Design review: a 78-residue minibinder against a DUF1540 domain-containing protein from Agrococcus

The target here is a DUF1540 domain-containing protein from Agrococcus, and its binding site poses a mixed chemical problem. Most of the surface is loop, with exposed backbone between small greasy patches, a few polar side chains and isolated charges of both signs. A binder has to cover the greasy parts without leaving the polar groups unpaired.

Target sequence: MTIEQLPTVTSCSATDCGYNHDGCHAPAITVGGDGAGCATFLPLGIDGGLPKVISHVGACQRTECVHNQSALCLAGEVRIAGGQGTAHCETYEAA

The binder met this surface mainly through its first helix, the loop after it, and its last helix with the chain end.

Starting binder sequence: PSEKEIEEAAVQIQRLANMPRSLIKEKEAREVERLLDEIAKNHPHLKKDFDEFKREYRRGKVSIEALLKAHKALAQLL

The two are predicted to dock like this:
């Protein structure tokens, strides 16, 4: 697997995530849990991320999603939505 | 190491820290550790942060502090 084969996170509305600095700056997120949640979410008060990296989806536990193949996302780009201490993959689509 | 390799290292250590261990193949984890070792050869002042990450990963759980330190170390090279 190469980084170029991973989808990019093009937007994230979870402004209360410590990786969100006008968009996600976590190099890779993991999608999983109920509601296709972002398991990488960082509570307020913890500052993370790298300013010069494009965020990617590194793994996804939602194997029923039409975009999922072997815990990887094949969507190309992914949108993350959230607020009030949570975030989830908005590109998720159950097969 | 190229900027692409530094970015790959940043992606891969976050995957190792955040993914369930059952989704991670042992070969993939060893490749990431080798990549960190190669970067440290050229930048020995960062080795301590990478070794902390590797130690915690081998213990089964990487703390957010260790991950952020390793990311910060890699960011110095970008």
């Amino acid at each position: 697997m190469t980084i170029e084969q991973l989808p990019t996170v093009t937007s994230c509305s979870a402004t209360d995530c410590g990786y969100n600095h006008d968009g996600c700056h976590a190099p890779a997120i993991t999608v999983g849990g109920d509601g296709a949640g972002c398991a990488t979410f960082l509570p307020l008060g913890i500052d993370g991320g790298l300013p010069k990296v494009i965020s990617h989806v590194g793994a996804c536990q939602r194997t029923e999603c039409v975009h999922n193949q072997s815990a990887l996302c094949l969507a190309g780009e992914v949108r993350i939505a959230g607020g009030q201490g949570t975030a989830h993959c908005e590109t998720y689509e159950a097969a | 190491p190229s900027e692409k390799e530094i970015e790959e290292a940043a992606v891969q250590i976050q995957r190792l820290a955040n993914m369930p261990r059952s989704l991670i193949k042992e070969k993939e984890a060893r490749e990431v550790e080798r990549l960190l070792d190669e970067i440290a050869k050229n930048h020995p002042h960062l080795k301590k942060d990478f070794d902390e990450f590797k130690r915690e990963y081998r213990r089964g759980k990487v703390s957010i502090e260790a991950l952020l330190k390793a990311h910060k170390a890699l960011a110095q090279l970008l």

In the starting model, binder Ala10 and Val11 lay against target Pro27, and Val11 also reached target Ile3. Binder Gln14 hydrogen-bonded to target Tyr19 and to the backbone of target Ala28, while binder Lys4 formed a salt bridge with target Glu4. Both the structures and the effects on binding described here came from a prediction model's view of the interface; nothing was measured.

The first design carried tyrosine in place of Lys4, near the start of helix 1, and was classified as affinity-neutral by prediction. The lysine's salt bridge with target Glu4 gave way to a hydrogen bond with the same residue and contact with target Ile3. One kind of polar pairing probably stood in for the other. The template stayed as it was.

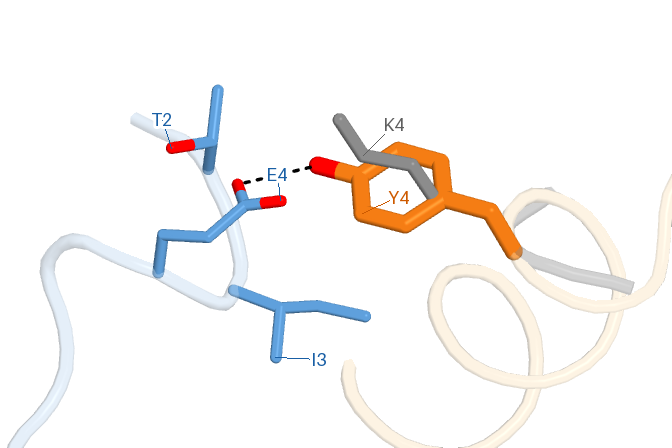
Tyrosine in place of binder Lys4 (old side chain gray, new one orange), near target Thr2, Ile3 and Glu4 in blue. Only one of the repeated predictions is pictured each time, with dashes for its possible hydrogen bonds; the description keeps to bonds found in a majority of the models.

The next design had glutamine in place of Ile64 on helix 4, and its complex with the target was predicted to be no different from the template's. Both side chains rested against target Leu42, and binder Ala10 gained contact with target Leu50. Glutamine is more polar but similar in length, which may be why the contact survived. The change was not kept.

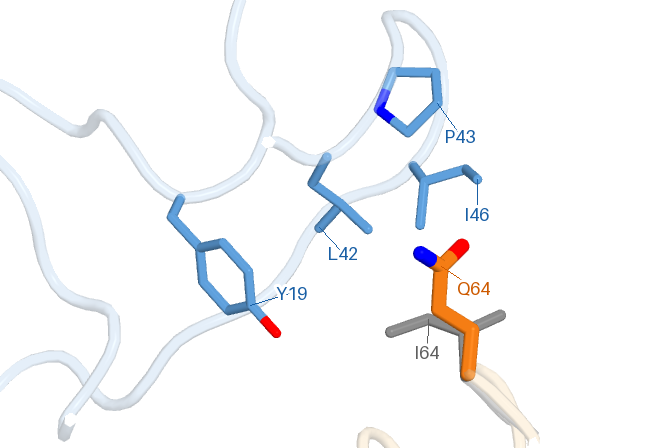
Glutamine in place of binder Ile64, with target Tyr19, Leu42, Pro43 and Ile46.

With valine in place of Leu68, also on helix 4, predicted affinity was unchanged. The leucine had only grazed target Tyr19, Ile46, Asp47 and Gly48, and the shorter valine still grazed all but the tyrosine. Little contact was at stake, so trimming the side chain probably cost little. The template remained in place.

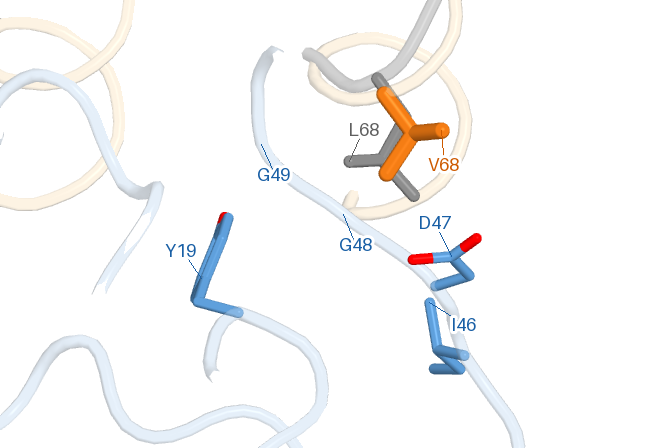
Valine in place of binder Leu68, with target Tyr19, Ile46, Asp47, Gly48 and Gly49.

Tyrosine in place of Arg15, on helix 1, was predicted to be destabilizing for binding. The arginine had lain against target Met1 and Gly58 and hydrogen-bonded to the backbone of Gly58. The tyrosine touched target Ala59 instead, and binder Leu23 lost its contact with target Ala71. The missing backbone hydrogen bond is a likely part of the cost. The design was set aside.

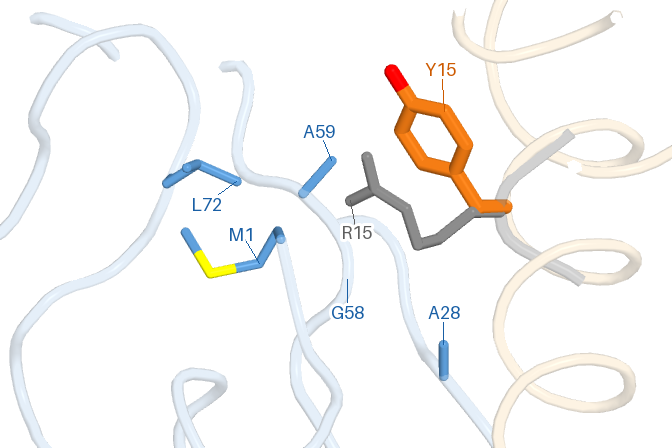
Tyrosine in place of binder Arg15, with target Met1, Ala28, Gly58, Ala59 and Leu72.

Glutamate in place of Lys4 reversed the charge at that position, yet it had no predicted effect on binding to the target. The salt bridge with target Glu4 disappeared and the new side chain held no steady contact. Like charges repel, so the acid probably pointed away from target Glu4, and the lost salt bridge seems to have been worth little. The template did not change.

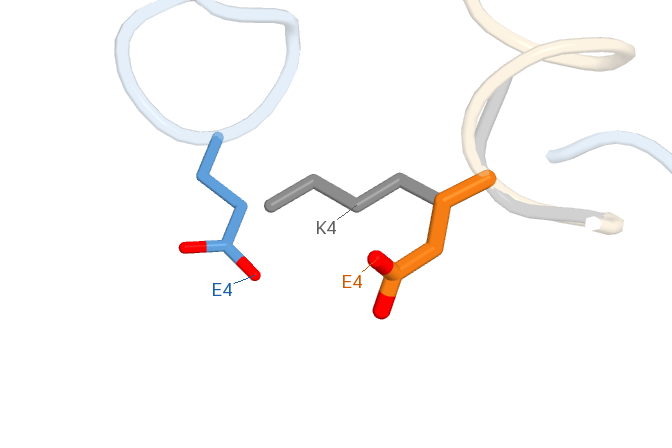
Glutamate in place of binder Lys4, with target Glu4.

Glutamine in place of Leu78, the binder's last residue, was classified as affinity-enhancing by prediction. The leucine had made only light contact with target Leu50, Lys52 and Val53. The glutamine rested against Lys52 and hydrogen-bonded to its backbone. Binder Glu3 also gained a salt bridge with target Lys52, and Ala10 gained contact with target Leu50, while Ala75 lost its own contact there. A polar side chain probably suits this exposed backbone better than a greasy one. This design became the new template.

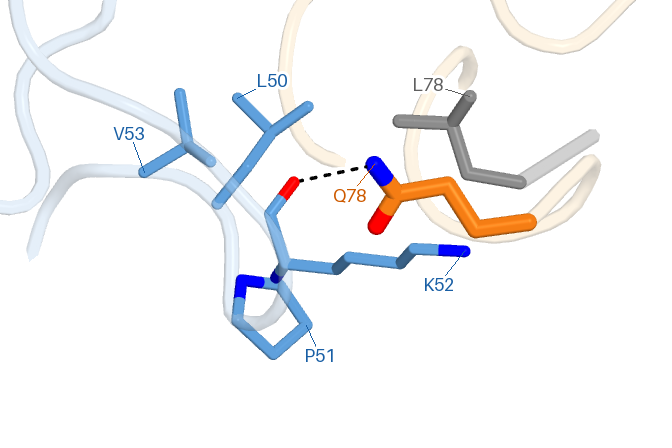
Glutamine in place of binder Leu78, with target Leu50, Pro51, Lys52 and Val53.

On that new template, glutamine in place of Glu7 on helix 1 gave a complex predicted to be no different. The glutamate had touched target Ile3; the glutamine instead hydrogen-bonded to the backbone of target Lys52 and lay against target Val53. Binder Glu3 lost its salt bridge with Lys52, so the gain and the loss may have offset each other. The change was not carried forward.

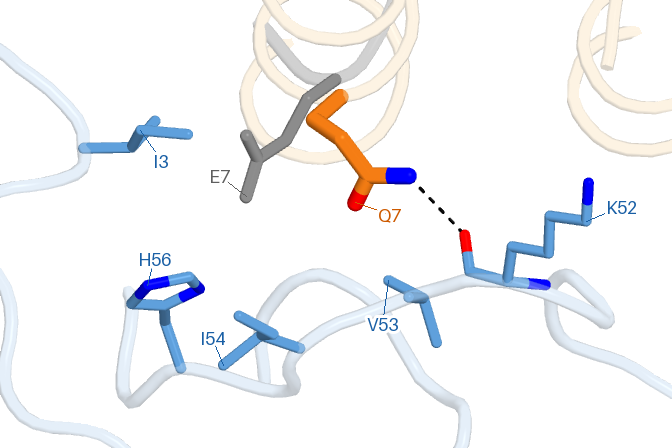
Glutamine in place of binder Glu7, with target Ile3, Lys52, Val53, Ile54 and His56.

A triple change followed: glutamate in place of Asn18, arginine in place of Glu31 and glutamine in place of His71. Predicted affinity was again unchanged. Glu18 kept the hydrogen bond to target Thr40 and added one to Thr30. Residue 31, on helix 2, touched nothing on the target before or after. Gln71 gave up target Pro27, kept Leu50, and hydrogen-bonded to Tyr19 and the backbone of Gly49. The extra polar contacts brought no net predicted gain, and the contacts do not show why. The template stood.

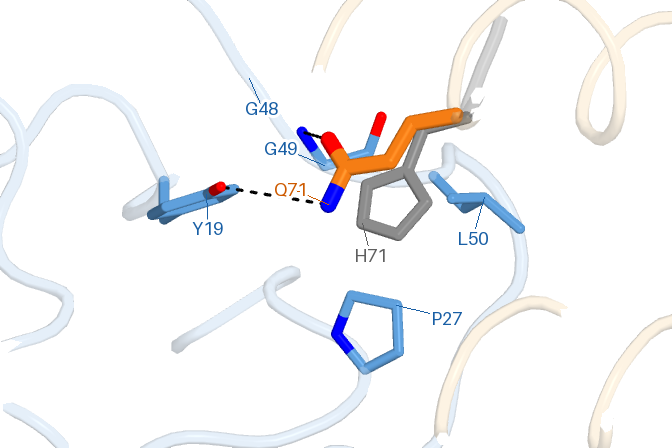
Glutamine in place of binder His71, with target Tyr19, Pro27, Gly48, Gly49 and Leu50.

Arginine in place of Lys72, on helix 4, was predicted to be neutral for binding. The lysine had no steady partner, whereas the arginine hydrogen-bonded to the backbone of target Asp47. Holding a long, flexible side chain in place may have cancelled the benefit. The lysine stayed.

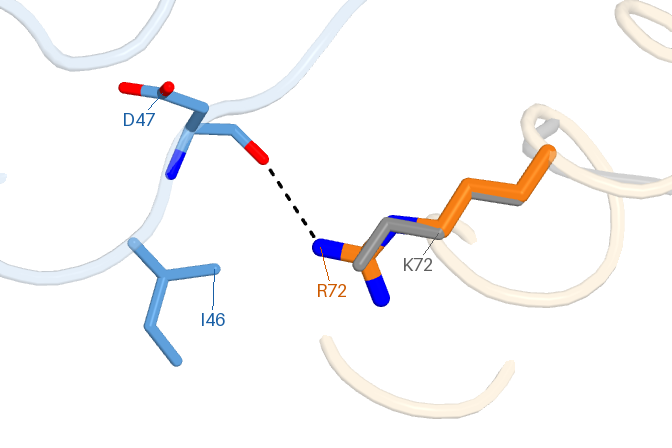
Arginine in place of binder Lys72, with target Ile46 and Asp47.

The next design combined serine in place of Glu8, alanine in place of Val11 and tyrosine in place of Leu68, and together they impaired predicted binding to the target. Ala11 still touched target Ile3 and Pro27, though it is smaller than valine and may have covered them less well. Tyr68 rested against target Asp47, and Ser8 made the same slight contact with Ile3 as the glutamate had. Binder Glu7 lost its contact with Ile3. No single change can be blamed, and the template was retained.

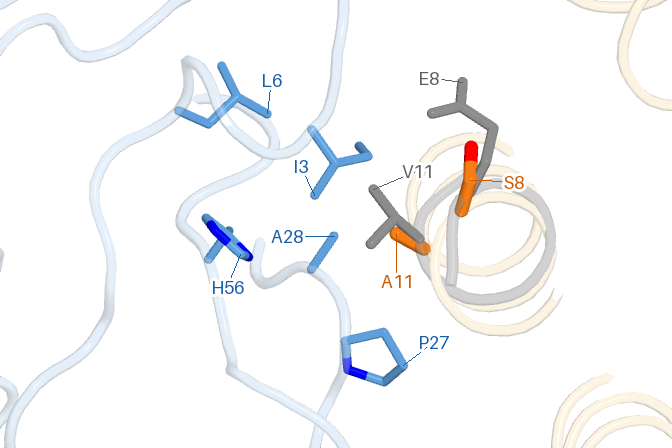
Alanine in place of binder Val11 and serine in place of Glu8, with target Ile3, Leu6, Pro27, Ala28 and His56.

Proline in place of Ala10, within helix 1, was classified as affinity-reducing by prediction. The proline still met target Pro27 and Leu50, but binder Glu3 and Gln78 lost their bonds to Lys52, and Glu7 lost target Ile3. Glu8 also came close to the like-charged target Glu4. Proline fits poorly inside a helix, so the harm probably came from a disturbed helix rather than a lost local contact. Ala10 stayed.

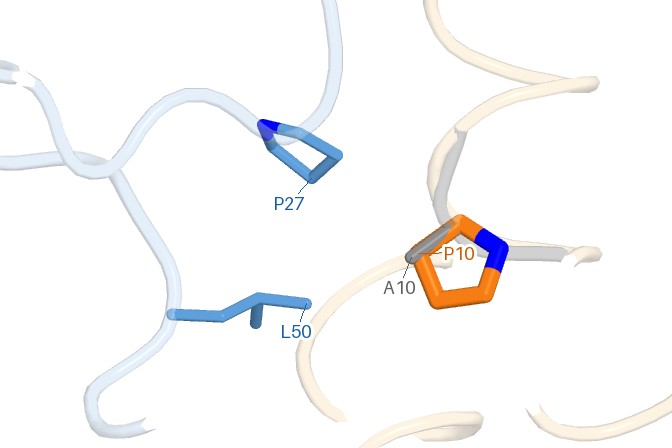
Proline in place of binder Ala10, with target Pro27 and Leu50.

Leucine in place of Pro1, isoleucine in place of Val11 and asparagine in place of Leu68 were then combined, and the complex was predicted to be looser than the template's. Ile11 kept target Ile3 and Pro27 and added His56, while Asn68 hydrogen-bonded to the backbone of Asp47. Residue 1 touched nothing in either version. However, Gln14 lost its bond to the backbone of Ala28, and Gln78 lost its contact with Lys52, though not its hydrogen bond. Those losses may outweigh the gains, but the changes were not separated. None was kept.

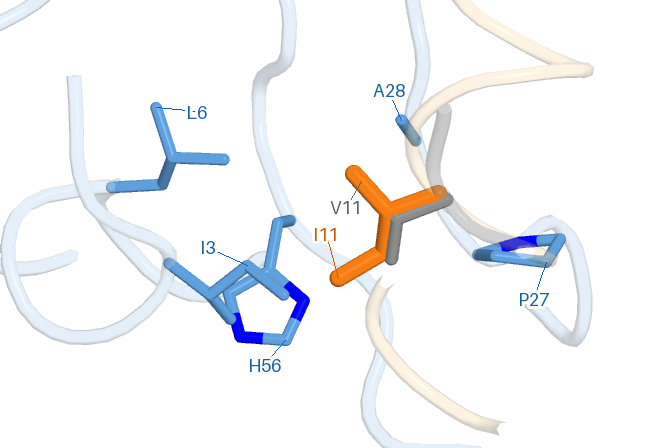
Isoleucine in place of binder Val11, with target Ile3, Leu6, Pro27, Ala28 and His56.

Isoleucine in place of Glu8, arginine in place of Gln14 and histidine in place of Met19 gave a far lower predicted affinity when combined. The model did not place this binder reliably, so its new contacts cannot be read. In the template, Gln14 bonded to target Tyr19 and the backbone of Ala28, and Met19 covered target Ala59. Swapping glutamine for a larger, charged arginine may have upset that pairing, but the share of each change is unknown. The template held.

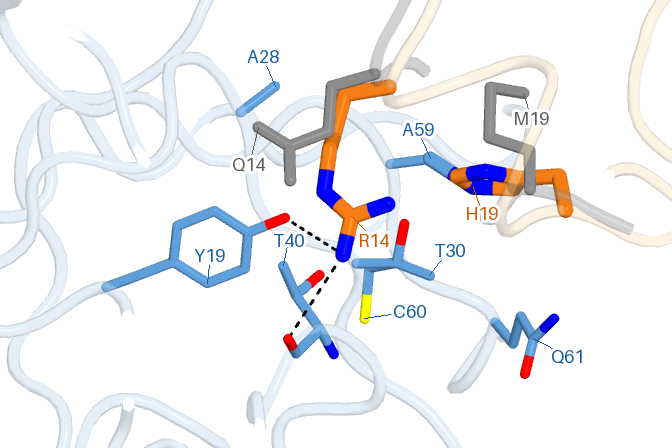
Arginine in place of binder Gln14 and histidine in place of Met19, with target Tyr19, Ala28, Thr30, Thr40, Ala59, Cys60 and Gln61.

Tryptophan in place of Leu23, in the loop after helix 1, was predicted to be destabilizing for binding. It kept the leucine's contact with target Ala71 and added Cys60 and Gln61, so the listed contacts do not explain the drop. The ring's bulk may have strained the fit. Leu23 was retained.

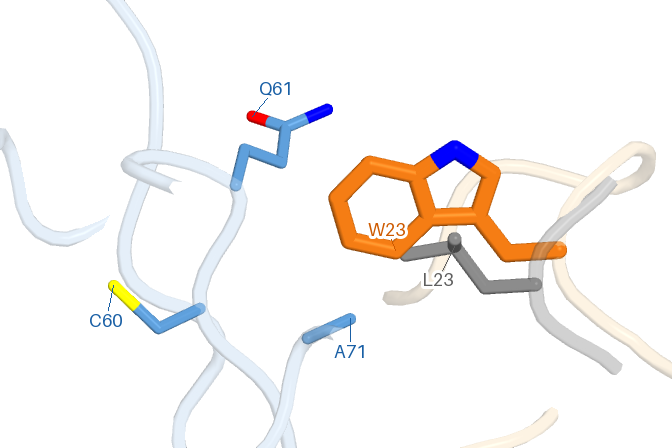
Tryptophan in place of binder Leu23, with target Cys60, Gln61 and Ala71.

Histidine in place of Lys4 had no predicted effect on binding to the target. A hydrogen bond to target Glu4 replaced the salt bridge, so a polar link persisted, much as it had with tyrosine. The lysine remained in the template.

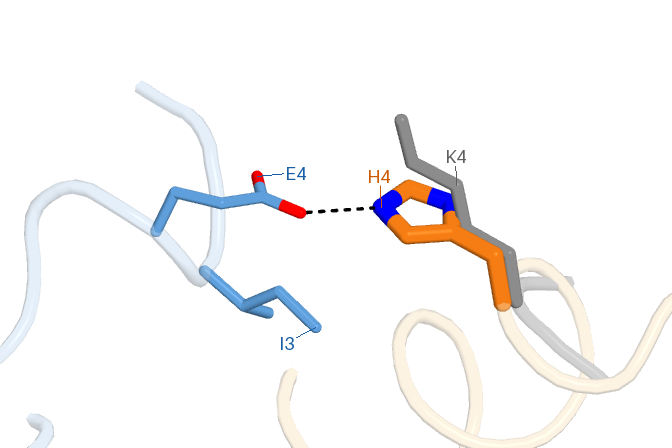
Histidine in place of binder Lys4, with target Ile3 and Glu4.

Phenylalanine in place of Glu7, alanine in place of Pro20 and tyrosine in place of Gln78 came next, and the combination was classified as strongly affinity-reducing by prediction. Phe7 moved from target Ile3 to Lys52, Ala20 lost target Gln61, and Tyr78 touched Pro51 and Lys52 without the backbone hydrogen bond. Ala10 also lost Leu50, and Leu23 exchanged Ala71 for Gln61. Losing the polar bond at the chain end may have contributed, but three changes were mixed. The template stayed.

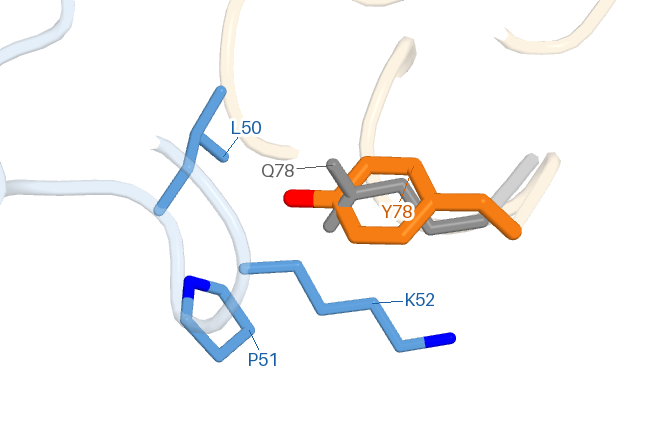
Tyrosine in place of binder Gln78, with target Leu50, Pro51 and Lys52.

Histidine in place of Lys4, glutamine in place of Glu7 and methionine in place of Leu35 gave a complex predicted to be tighter than the template's. His4 hydrogen-bonded to target Glu4, and Gln7 bonded to the backbone of Lys52 and lay against Val53. Binder Glu8 gained target Thr2 and the backbone of Ile3, despite sitting near like-charged Glu4, while Glu3 lost its salt bridge with Lys52. Residue 35, on helix 2, touched nothing on the target. The first two changes had each been neutral alone and the third was never tested alone, so the gain belongs to the set. All three were carried forward.

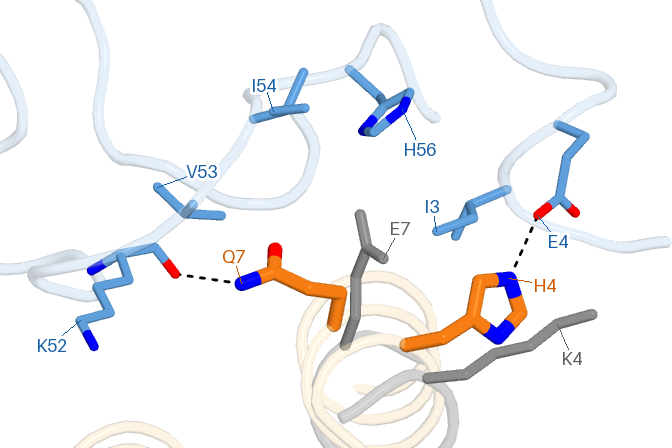
Glutamine in place of binder Glu7 and histidine in place of Lys4, with target Ile3, Glu4, Lys52, Val53, Ile54 and His56.

That was the best design overall, and its predicted binding was far better than that of the starting binder. It differed by four changes: His4, Gln7, Met35 and Gln78.

Final binder sequence: PSEHEIQEAAVQIQRLANMPRSLIKEKEAREVERMLDEIAKNHPHLKKDFDEFKREYRRGKVSIEALLKAHKALAQLQ

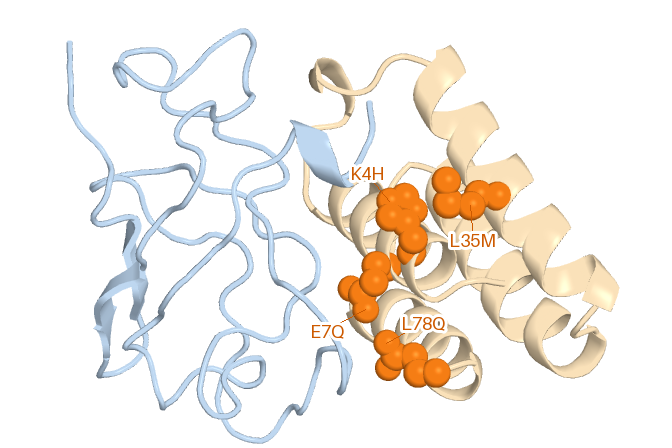
The whole final complex, with the target pale blue, the binder pale orange, and the side chains that differ from the start shown as orange spheres.

For this target, the predictions favor a first helix that lays small, greasy side chains over target Ile3, Pro27 and Leu50. Ala10 and Val11 filled that role; proline at position 10 was predicted to hurt, and both replacements of Val11 appeared only in weaker combinations. Beside them, the predictions favor keeping Arg15 for the backbone of Gly58 and, more tentatively, Gln14 for Tyr19 and the backbone of Ala28. At the chain end, a polar side chain that can reach the backbone of Lys52 is favored: glutamine at 78 improved on leucine, and tyrosine there appeared only in a much weaker combination. Gln7 reached the same backbone, but helped only alongside other changes. In the following loop, leucine at 23 was favored over bulky tryptophan. Position 4 tolerated lysine, tyrosine, glutamate and histidine alike, so target Glu4 seems a weak anchor on its own. Single swaps at 64, 68 and 72 also mattered little. What to avoid, on these predictions, is a helix breaker in helix 1, extra bulk at position 23, and the assumption that another contact always means tighter binding.